# Mutating a minibinder against the archaeal UPF0310 protein ENG66_05495

Target sequence: MDYWLCVTNQDNWRVVVSRGIWGVSERFRRSIELVKPGDKLVFYLVQEKHEGELVPSRVVGVMSVVSEPFVDKRKIFKPAGSAGEEIFPYRVRVKKELIPKGWVEFKPLVDKLKFIKNKQYWTGALRRAMVKIPKEDYELLVQELKKVS

Starting minibinder: QKEYFTKEELDALEDEMEELADEMYDNGANNPQALILGEQLDKVIDEVAKVRAYLEEHPDKKSKKYKKQLKKLNKLIARYYQLKAEYYLLMAQ

Backbone model:
């Protein structure tokens, strides 16, 4: 069983929750191809502005993987950034495991997370759409998510 | 000189690029120039993936667009080696 941190935004997190599908671009194809049924995905959302207010980088939930990786070019995700349409065609099916009422601000956890080696420039550890994390880091994030349930 | 890479060679090269970018970001705490190189390499990795996806979906090697994308891929790989060299010189200071 492997544990993954998945980086997305609020709009695409809504898609993950509503459609039960997580998807990545070609750059991360070989990462998602390592994902197996039973793996756990912890979702991290980038800092965003919502209605003029800054919402910080945050952890929002856990999904369990329930399919093998597959390719699907149907447009279900919203484009992220300036580069035009992104389909995110390399996908897995997921089901809800833990989706609390609140969310956990990420920055205060950085010093405790082993997968983050550069504590001062910790955003570098989140430059990938998916990163495998140690079980200990997964358990810490789950504990924090339960506190805001 | 090398005009074509196998799928396995390109996969290994992308893995090397990602590992080097990880290292550049990790060293950015003590060297801001390493962070700048890491951001530049991250963009190269994105573009390599896009060009590779195009070449895999459009295998007509005789078309002008295929040849143009292959040239772009080779330029991106050359850019990677420039960034790698700059990084090692930086870390040797």
């Amino acid at each position: 069983m492997d544990y993954w941190l998945c980086v997305t935004n609020q709009d695409n997190w809504r898609v993950v929750v509503s459609r039960g599908i997580w998807g990545v671009s070609e750059r991360f194809r070989r990462s998602i191809e390592l994902v197996k049924p039973g793996d756990k995905l912890v979702f991290y959302l980038v800092q965003e502005k919502h209605e003029g207010e800054l919402v910080p980088s945050r952890v929002v939930g856990v999904m369990s993987v329930v399919s093998e990786p597959f390719v699907d070019k149907r447009k279900i995700f919203k484009p992220a950034g300036s580069a035009g349409e992104e389909i995110f065609p390399y996908r897995v099916r997921v089901k809800k495991e833990l989706i609390p009422k609140g969310w956990v601000e990420f920055k205060p956890l950085v010093d405790k997370l082993k997968f983050i080696k550069n504590k001062q420039y910790w955003t570098g550890a989140l430059r990938r759409a998916m990163v495998k994390i140690p079980k200990e880091d997964y358990e810490l994030l789950v504990q924090e998510l339960k506190k805001v349930s | 000189q090398k005009e074509y890479f196998t799928k396995e060679e390109l996969d290994a090269l992308e893995d090397e690029m990602e590992e080097l970018a990880d290292e550049m970001y990790d060293n950015g705490a003590n060297n801001p120039q390493a962070l700048i190189l890491g951001e530049q390499l991250d963009k190269v990795i994105d573009e390599v993936a896009k060009v590779r996806a195009y070449l895999e979906e459009h295998p007509d090697k005789k078309s002008k667009k295929y040849k143009k994308q292959l040239k772009k891929l080779n330029k991106l790989i050359a850019r990677y080696y420039q960034l790698k060299a700059e990084y090692y010189l930086l870390m040797a200071q």

All structures and binding effects described here were computed, and none was measured.

## The first helix and the loop after it

The first step, D15->E + A21->S + A29->D, reduced predicted binding. Binder D15 had formed a salt bridge with target R30, which the longer glutamate only grazed. S21 gained a hydrogen bond to target R127, and loop residue 29 went from lying against target Q120 and Y121 to lying against N118 and Y121. Meanwhile, binder E18 lost its bonds to R127, and binder D26 its backbone hydrogen bond to N118. These losses may have outweighed the gain, though no single mutation could be blamed.

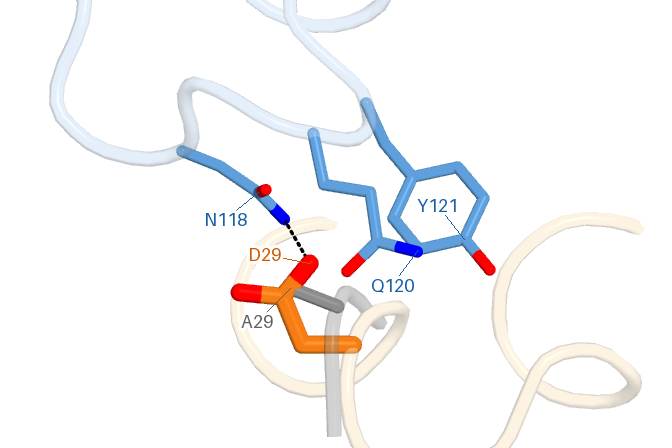
A29->D beside target N118, Q120 and Y121, with the old side chain in gray, the new one in orange and target residues in blue. Dashes in these pictures mark polar contacts in a single prediction; only those that persist from model to model count as bonds in the text.

## The second helix

With I45->L, predicted binding was essentially unchanged. Isoleucine had rested against target R27, and leucine did the same. The two are equal in size and similarly nonpolar, so this contact seemed indifferent to where the side chain branched. The starting design remained the parent sequence.

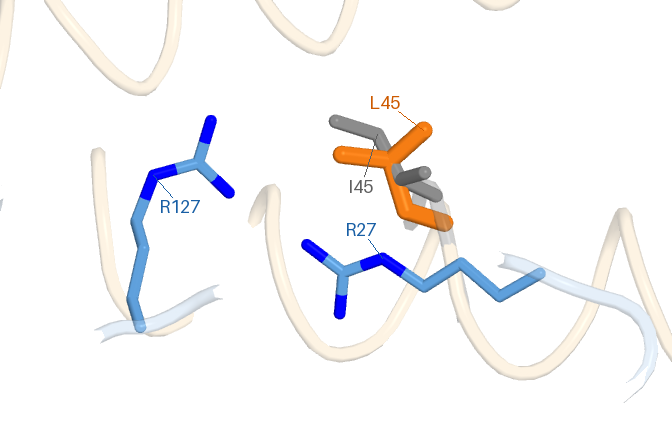
I45->L with target R27 and R127.

E57->W improved predicted binding. The glutamate had made a salt bridge with target K73, whereas tryptophan lay against V71, K73 and P89. A broad ring can cover valine, proline and the hydrocarbon stem of lysine, which plausibly repaid the lost charge pair. Nearby, binder E56 lost both a salt bridge to target R29 and an unfavorable approach to target E26. This variant became the parent sequence.

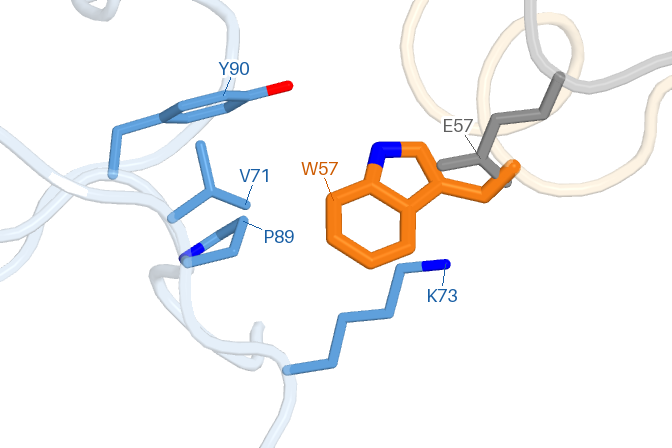
E57->W among target V71, K73, P89 and Y90.

## Facing the target's arginines

Predicted binding was greatly reduced by D11->W + D22->Y + A49->R. In the parent sequence, D11 had paired with target R30, D22 had paired with R127 and R128, and A49 had sat against E26 and R27. The variant could not be placed reliably on the target, so its contacts were unknown. Removing two acids and adding a base probably suited this arginine-rich surface poorly, and all three replacements were also bulkier.

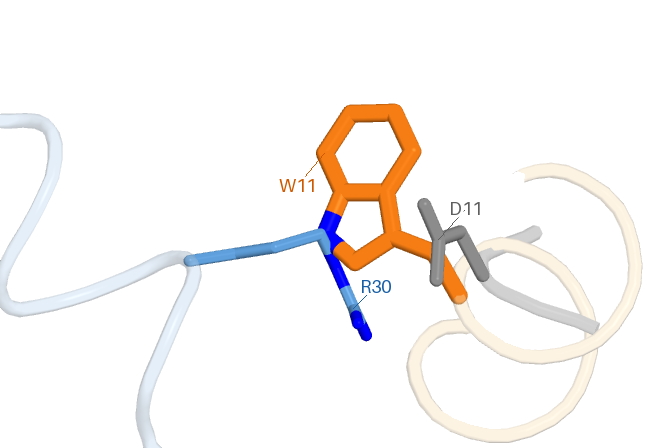
D11->W near target R30, with the variant laid onto the earlier design's pose.

A21->P also brought a large reduction in predicted binding. Alanine had only brushed target R127, and proline made no lasting contact, but the whole binder shifted. Binder D11 lost contacts with target R30, while D22 moved against target N118 and G124. Proline lacks the backbone NH that a helix needs for hydrogen bonding, so it probably distorted the first helix and displaced its acids.

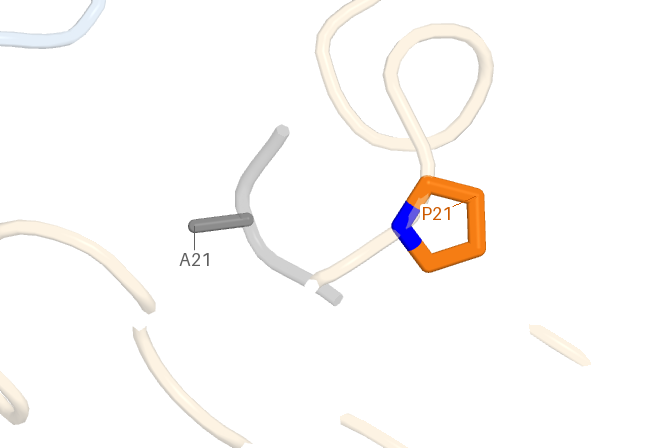
A21->P, with the old binder laid onto the new pose and no target residue close enough to be drawn.

The next step, D22->T + A29->M + A49->L, sharply reduced predicted binding and left no dependable model of the complex. Threonine could not supply the charge with which D22 had held target R127 and R128. Leucine added bulk where A49 had met target E26 and R27, and methionine enlarged a loop residue that had been only loosely in touch with the target. Their separate effects could not be told apart.

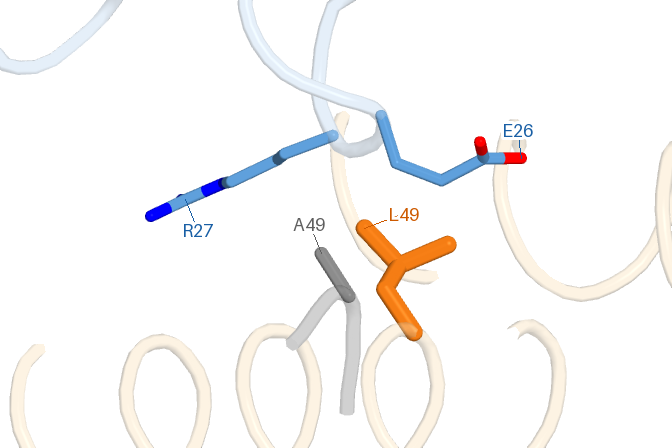
A49->L beside target E26 and R27.

For D15->H + L35->Q + D46->R, predicted binding was again much reduced. Histidine gave up the salt bridge from position 15 to target R30. Glutamine still lay against target Y121, as L35 had, but offered its ring a more polar partner. At position 46, a salt bridge with target R27 gave way to two positive charges close together. That repulsion was a likely contributor, although it was not tested alone.

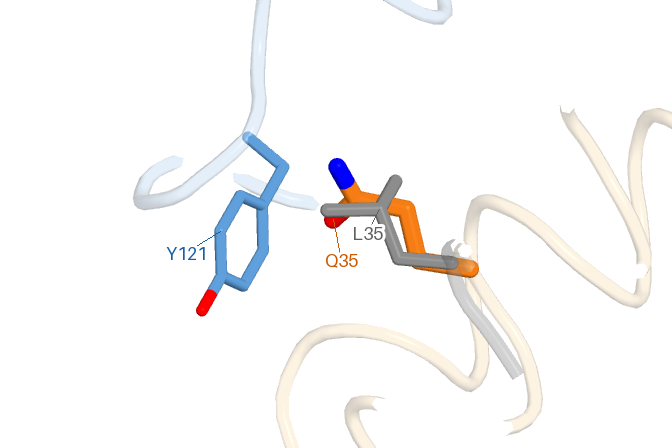
L35->Q next to target Y121.

## Around target N118 and R127

A29->I left predicted binding about unchanged. In the parent sequence, this loop alanine had made only glancing contact with target N118, Q120 and Y121. Isoleucine settled against N118, but the extra nonpolar surface apparently earned little beside a polar amide, and the mutation was not kept.

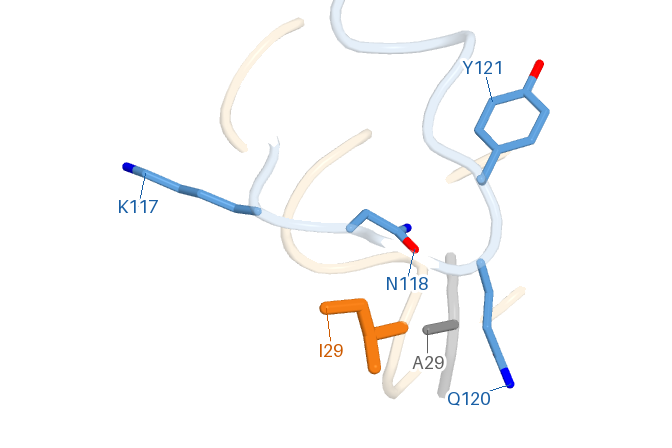
A29->I with target K117, N118, Q120 and Y121.

Y25->W reduced predicted binding. Both aromatic side chains, projecting from the first helix, lay against target G124 and R127, but only tyrosine made a hydrogen bond to the backbone of target N118. Tryptophan has no matching hydroxyl, which suggested that the position needed that polar tip as well as a ring.

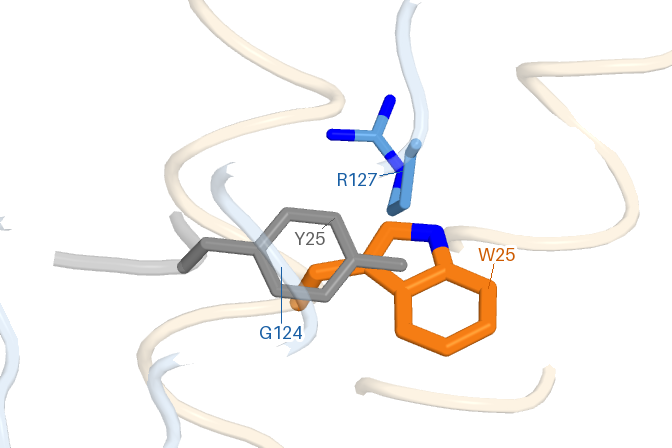
Y25->W against target G124 and R127.

After E18->Y, predicted binding was severely reduced. This glutamate in the first helix had formed salt bridges with target R27, R127 and R128, along with a backbone hydrogen bond to R127. With tyrosine there, no trustworthy binding arrangement emerged. A bulky neutral ring presumably could not replace a carboxylate at the meeting point of these positive side chains.

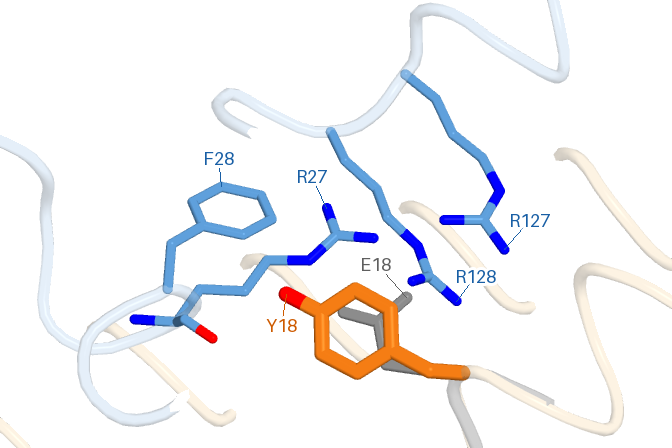
E18->Y near target R27, F28, R127 and R128, with the variant laid onto the earlier design's pose.

Together, D15->N + D26->L + L35->I left predicted binding roughly unchanged. Asparagine kept a hydrogen bond to target R30 in place of the salt bridge. Where D26 had only skimmed target K117 and N118, leucine leaned on K117 and gained a hydrogen bond to N118 involving the backbone. Isoleucine preserved the contact with target Y121. Each mutation may have been tolerated, or gains may have offset losses, and the parent sequence stayed as it was.

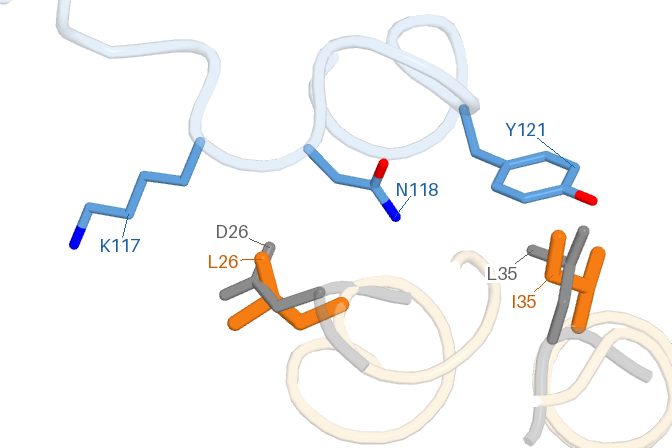
D26->L + L35->I with target K117, N118 and Y121.

D42->G reduced predicted binding by a wide margin. From the second helix, the aspartate had bridged target R27 and R127, two of the arginines also held by binder E18. Glycine scarcely reached R27. The missing charge was the likeliest cause, though glycine's flexibility may also have weakened the helix.

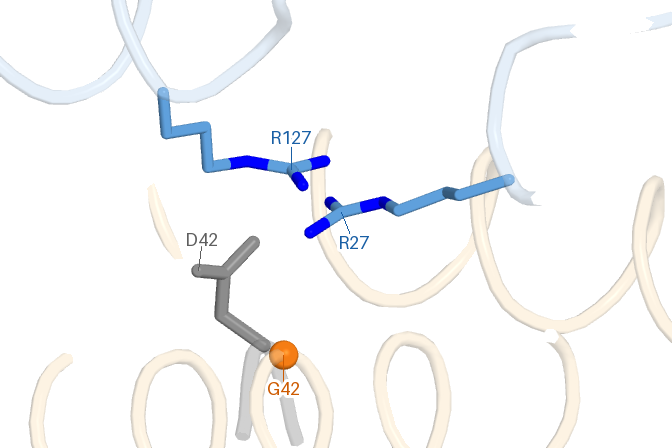
D42->G beside target R27 and R127.

## The edges of the interface

Predicted binding was reduced with W57->K. Tryptophan's contacts with target V71, K73 and P89 disappeared, and the new lysine placed its positive charge near K73. Binder E56 also moved close to the like-charged target E26. Lysine offered neither tryptophan's broad surface nor the original glutamate's complementary charge, which probably explained the result.

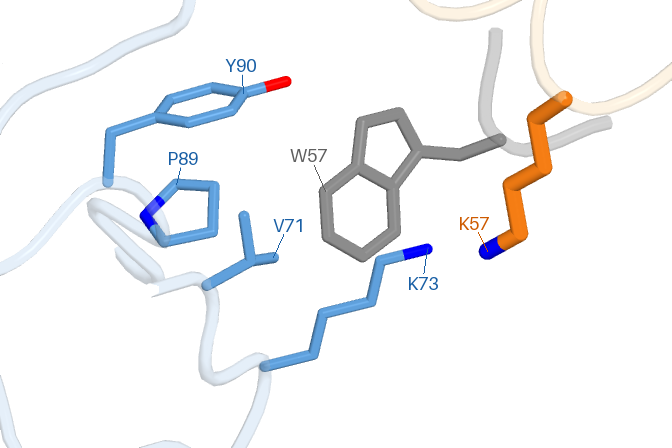
W57->K among target V71, K73, P89 and Y90.

A29->G improved predicted binding. Like alanine, glycine only grazed target N118 and Q120, and no new interaction appeared, so the contacts did not explain the gain. Glycine can adopt backbone angles that are difficult for other residues and may have eased the loop between the helices. That would also fit the lack of benefit from isoleucine. The parent sequence now carried G29 and W57.

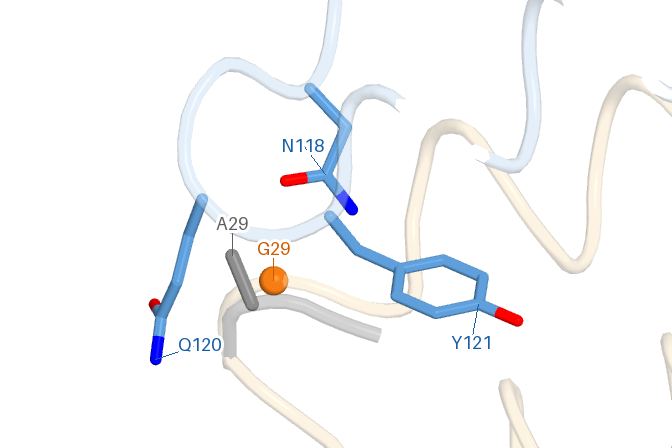
A29->G with target N118, Q120 and Y121.

L10->W + W57->E + L83->I improved predicted binding and became the parent sequence. Positions 10 and 83, in the first and third helices, had no persistent target contact before or after. Position 57 traded its packing on target V71 and K73 for the original salt bridge to K73. Elsewhere, binder N30 gained a hydrogen bond to target Q120, and binder K50 formed salt bridges with target E26 and E86, although binder D11 lost a salt bridge to R29 and E18 its backbone hydrogen bond to R127.

Since tryptophan had earlier beaten glutamate at position 57, the reversal could not simply be credited with the gain. The other two mutations may have adjusted how the helices sat, but neither was tested alone.

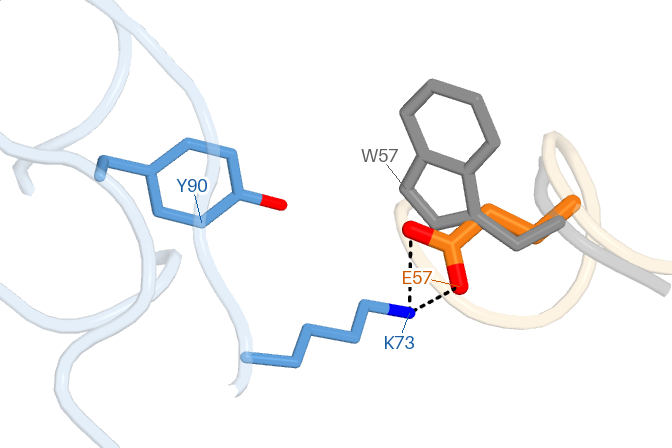
W57->E near target K73 and Y90, with the old binder laid onto the new pose.

## Beside target E26 and R27

A49->Y greatly reduced predicted binding. Tyrosine still touched target E26 and R27, as alanine had, but the neighboring binder K50 lost its salt bridges to target E26 and E86. The ring probably took up too much room for the second helix to lie as it had before.

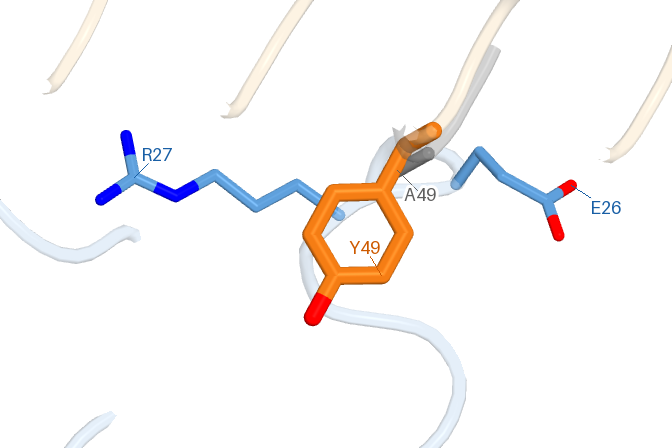
A49->Y against target E26 and R27.

With A49->G, predicted binding was likewise strongly reduced. Glycine lost the contact with target R27 and hardly reached E26, and binder K50 again lost its bridge to E26. Alanine's methyl group seemed to fill a tight space while also favoring the helix. This agreed with the poor predictions for the earlier combinations carrying arginine or leucine here.

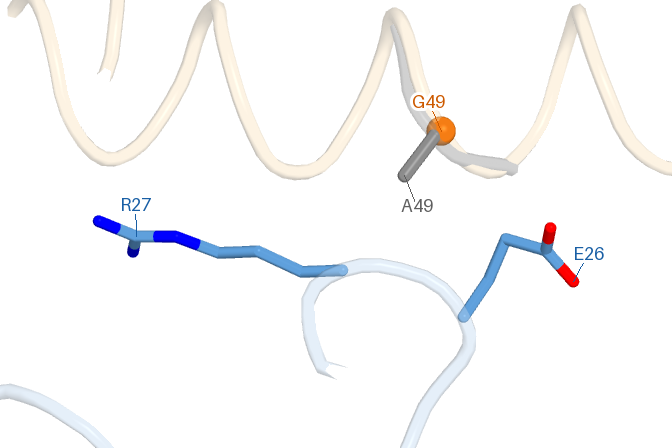
A49->G with target E26 and R27.

## The loop near target Q120

N30->G left predicted binding about unchanged. The binder's asparagine had rested on target Q120 and hydrogen-bonded to it, whereas glycine only brushed Y121. Either that peripheral bond was worth little or a more flexible loop made up for it. N30 was retained.

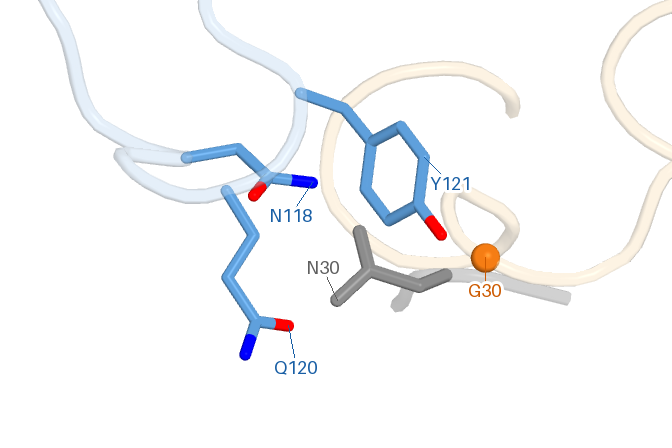
N30->G near target N118, Q120 and Y121.

## What the predictions favor

The best design differed from the start by L10->W + A29->G + L83->I, with position 57 back at glutamate. Its predicted binding was greatly improved over the starting design, and its interface was modelled with confidence.

Final sequence: QKEYFTKEEWDALEDEMEELADEMYDNGGNNPQALILGEQLDKVIDEVAKVRAYLEEHPDKKSKKYKKQLKKLNKLIARYYQIKAEYYLLMAQ

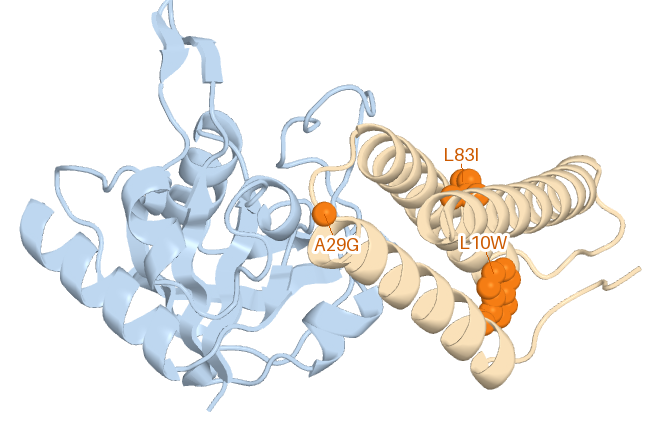
The whole final complex, with the target in pale blue, the binder in pale orange and side chains that differ from the start as orange spheres.

Above all, the predictions favor acidic side chains facing the target's arginines. Binder E18, D22, D42 and D46 engaged the cluster of target R27, R127 and R128, and single mutations gave the clearest evidence for E18 and D42. Binder D11, E14 and D15 paired with target R30, although a neutral hydrogen-bonding residue at 15 was tolerated in one combination. The target's E26 and E86 offered a place for the opposite charge, supplied by binder K50.

Among uncharged residues, the predictions favor tyrosine at binder position 25, for its ring and hydroxyl, and alanine at 49, where both larger and smaller residues fared badly. Leucine or isoleucine served at 45 against target R27, and apparently at 35 against target Y121. Glycine was preferred at loop position 29, and either tryptophan or glutamate at 57 suited target K73, depending on the rest of the sequence. W10 and I83 were supported only as part of a combination.

The predictions argue against removing the central acids, placing positive charges beside target R27 or K73, changing the size of binder residue 49, and interrupting the first helix with proline.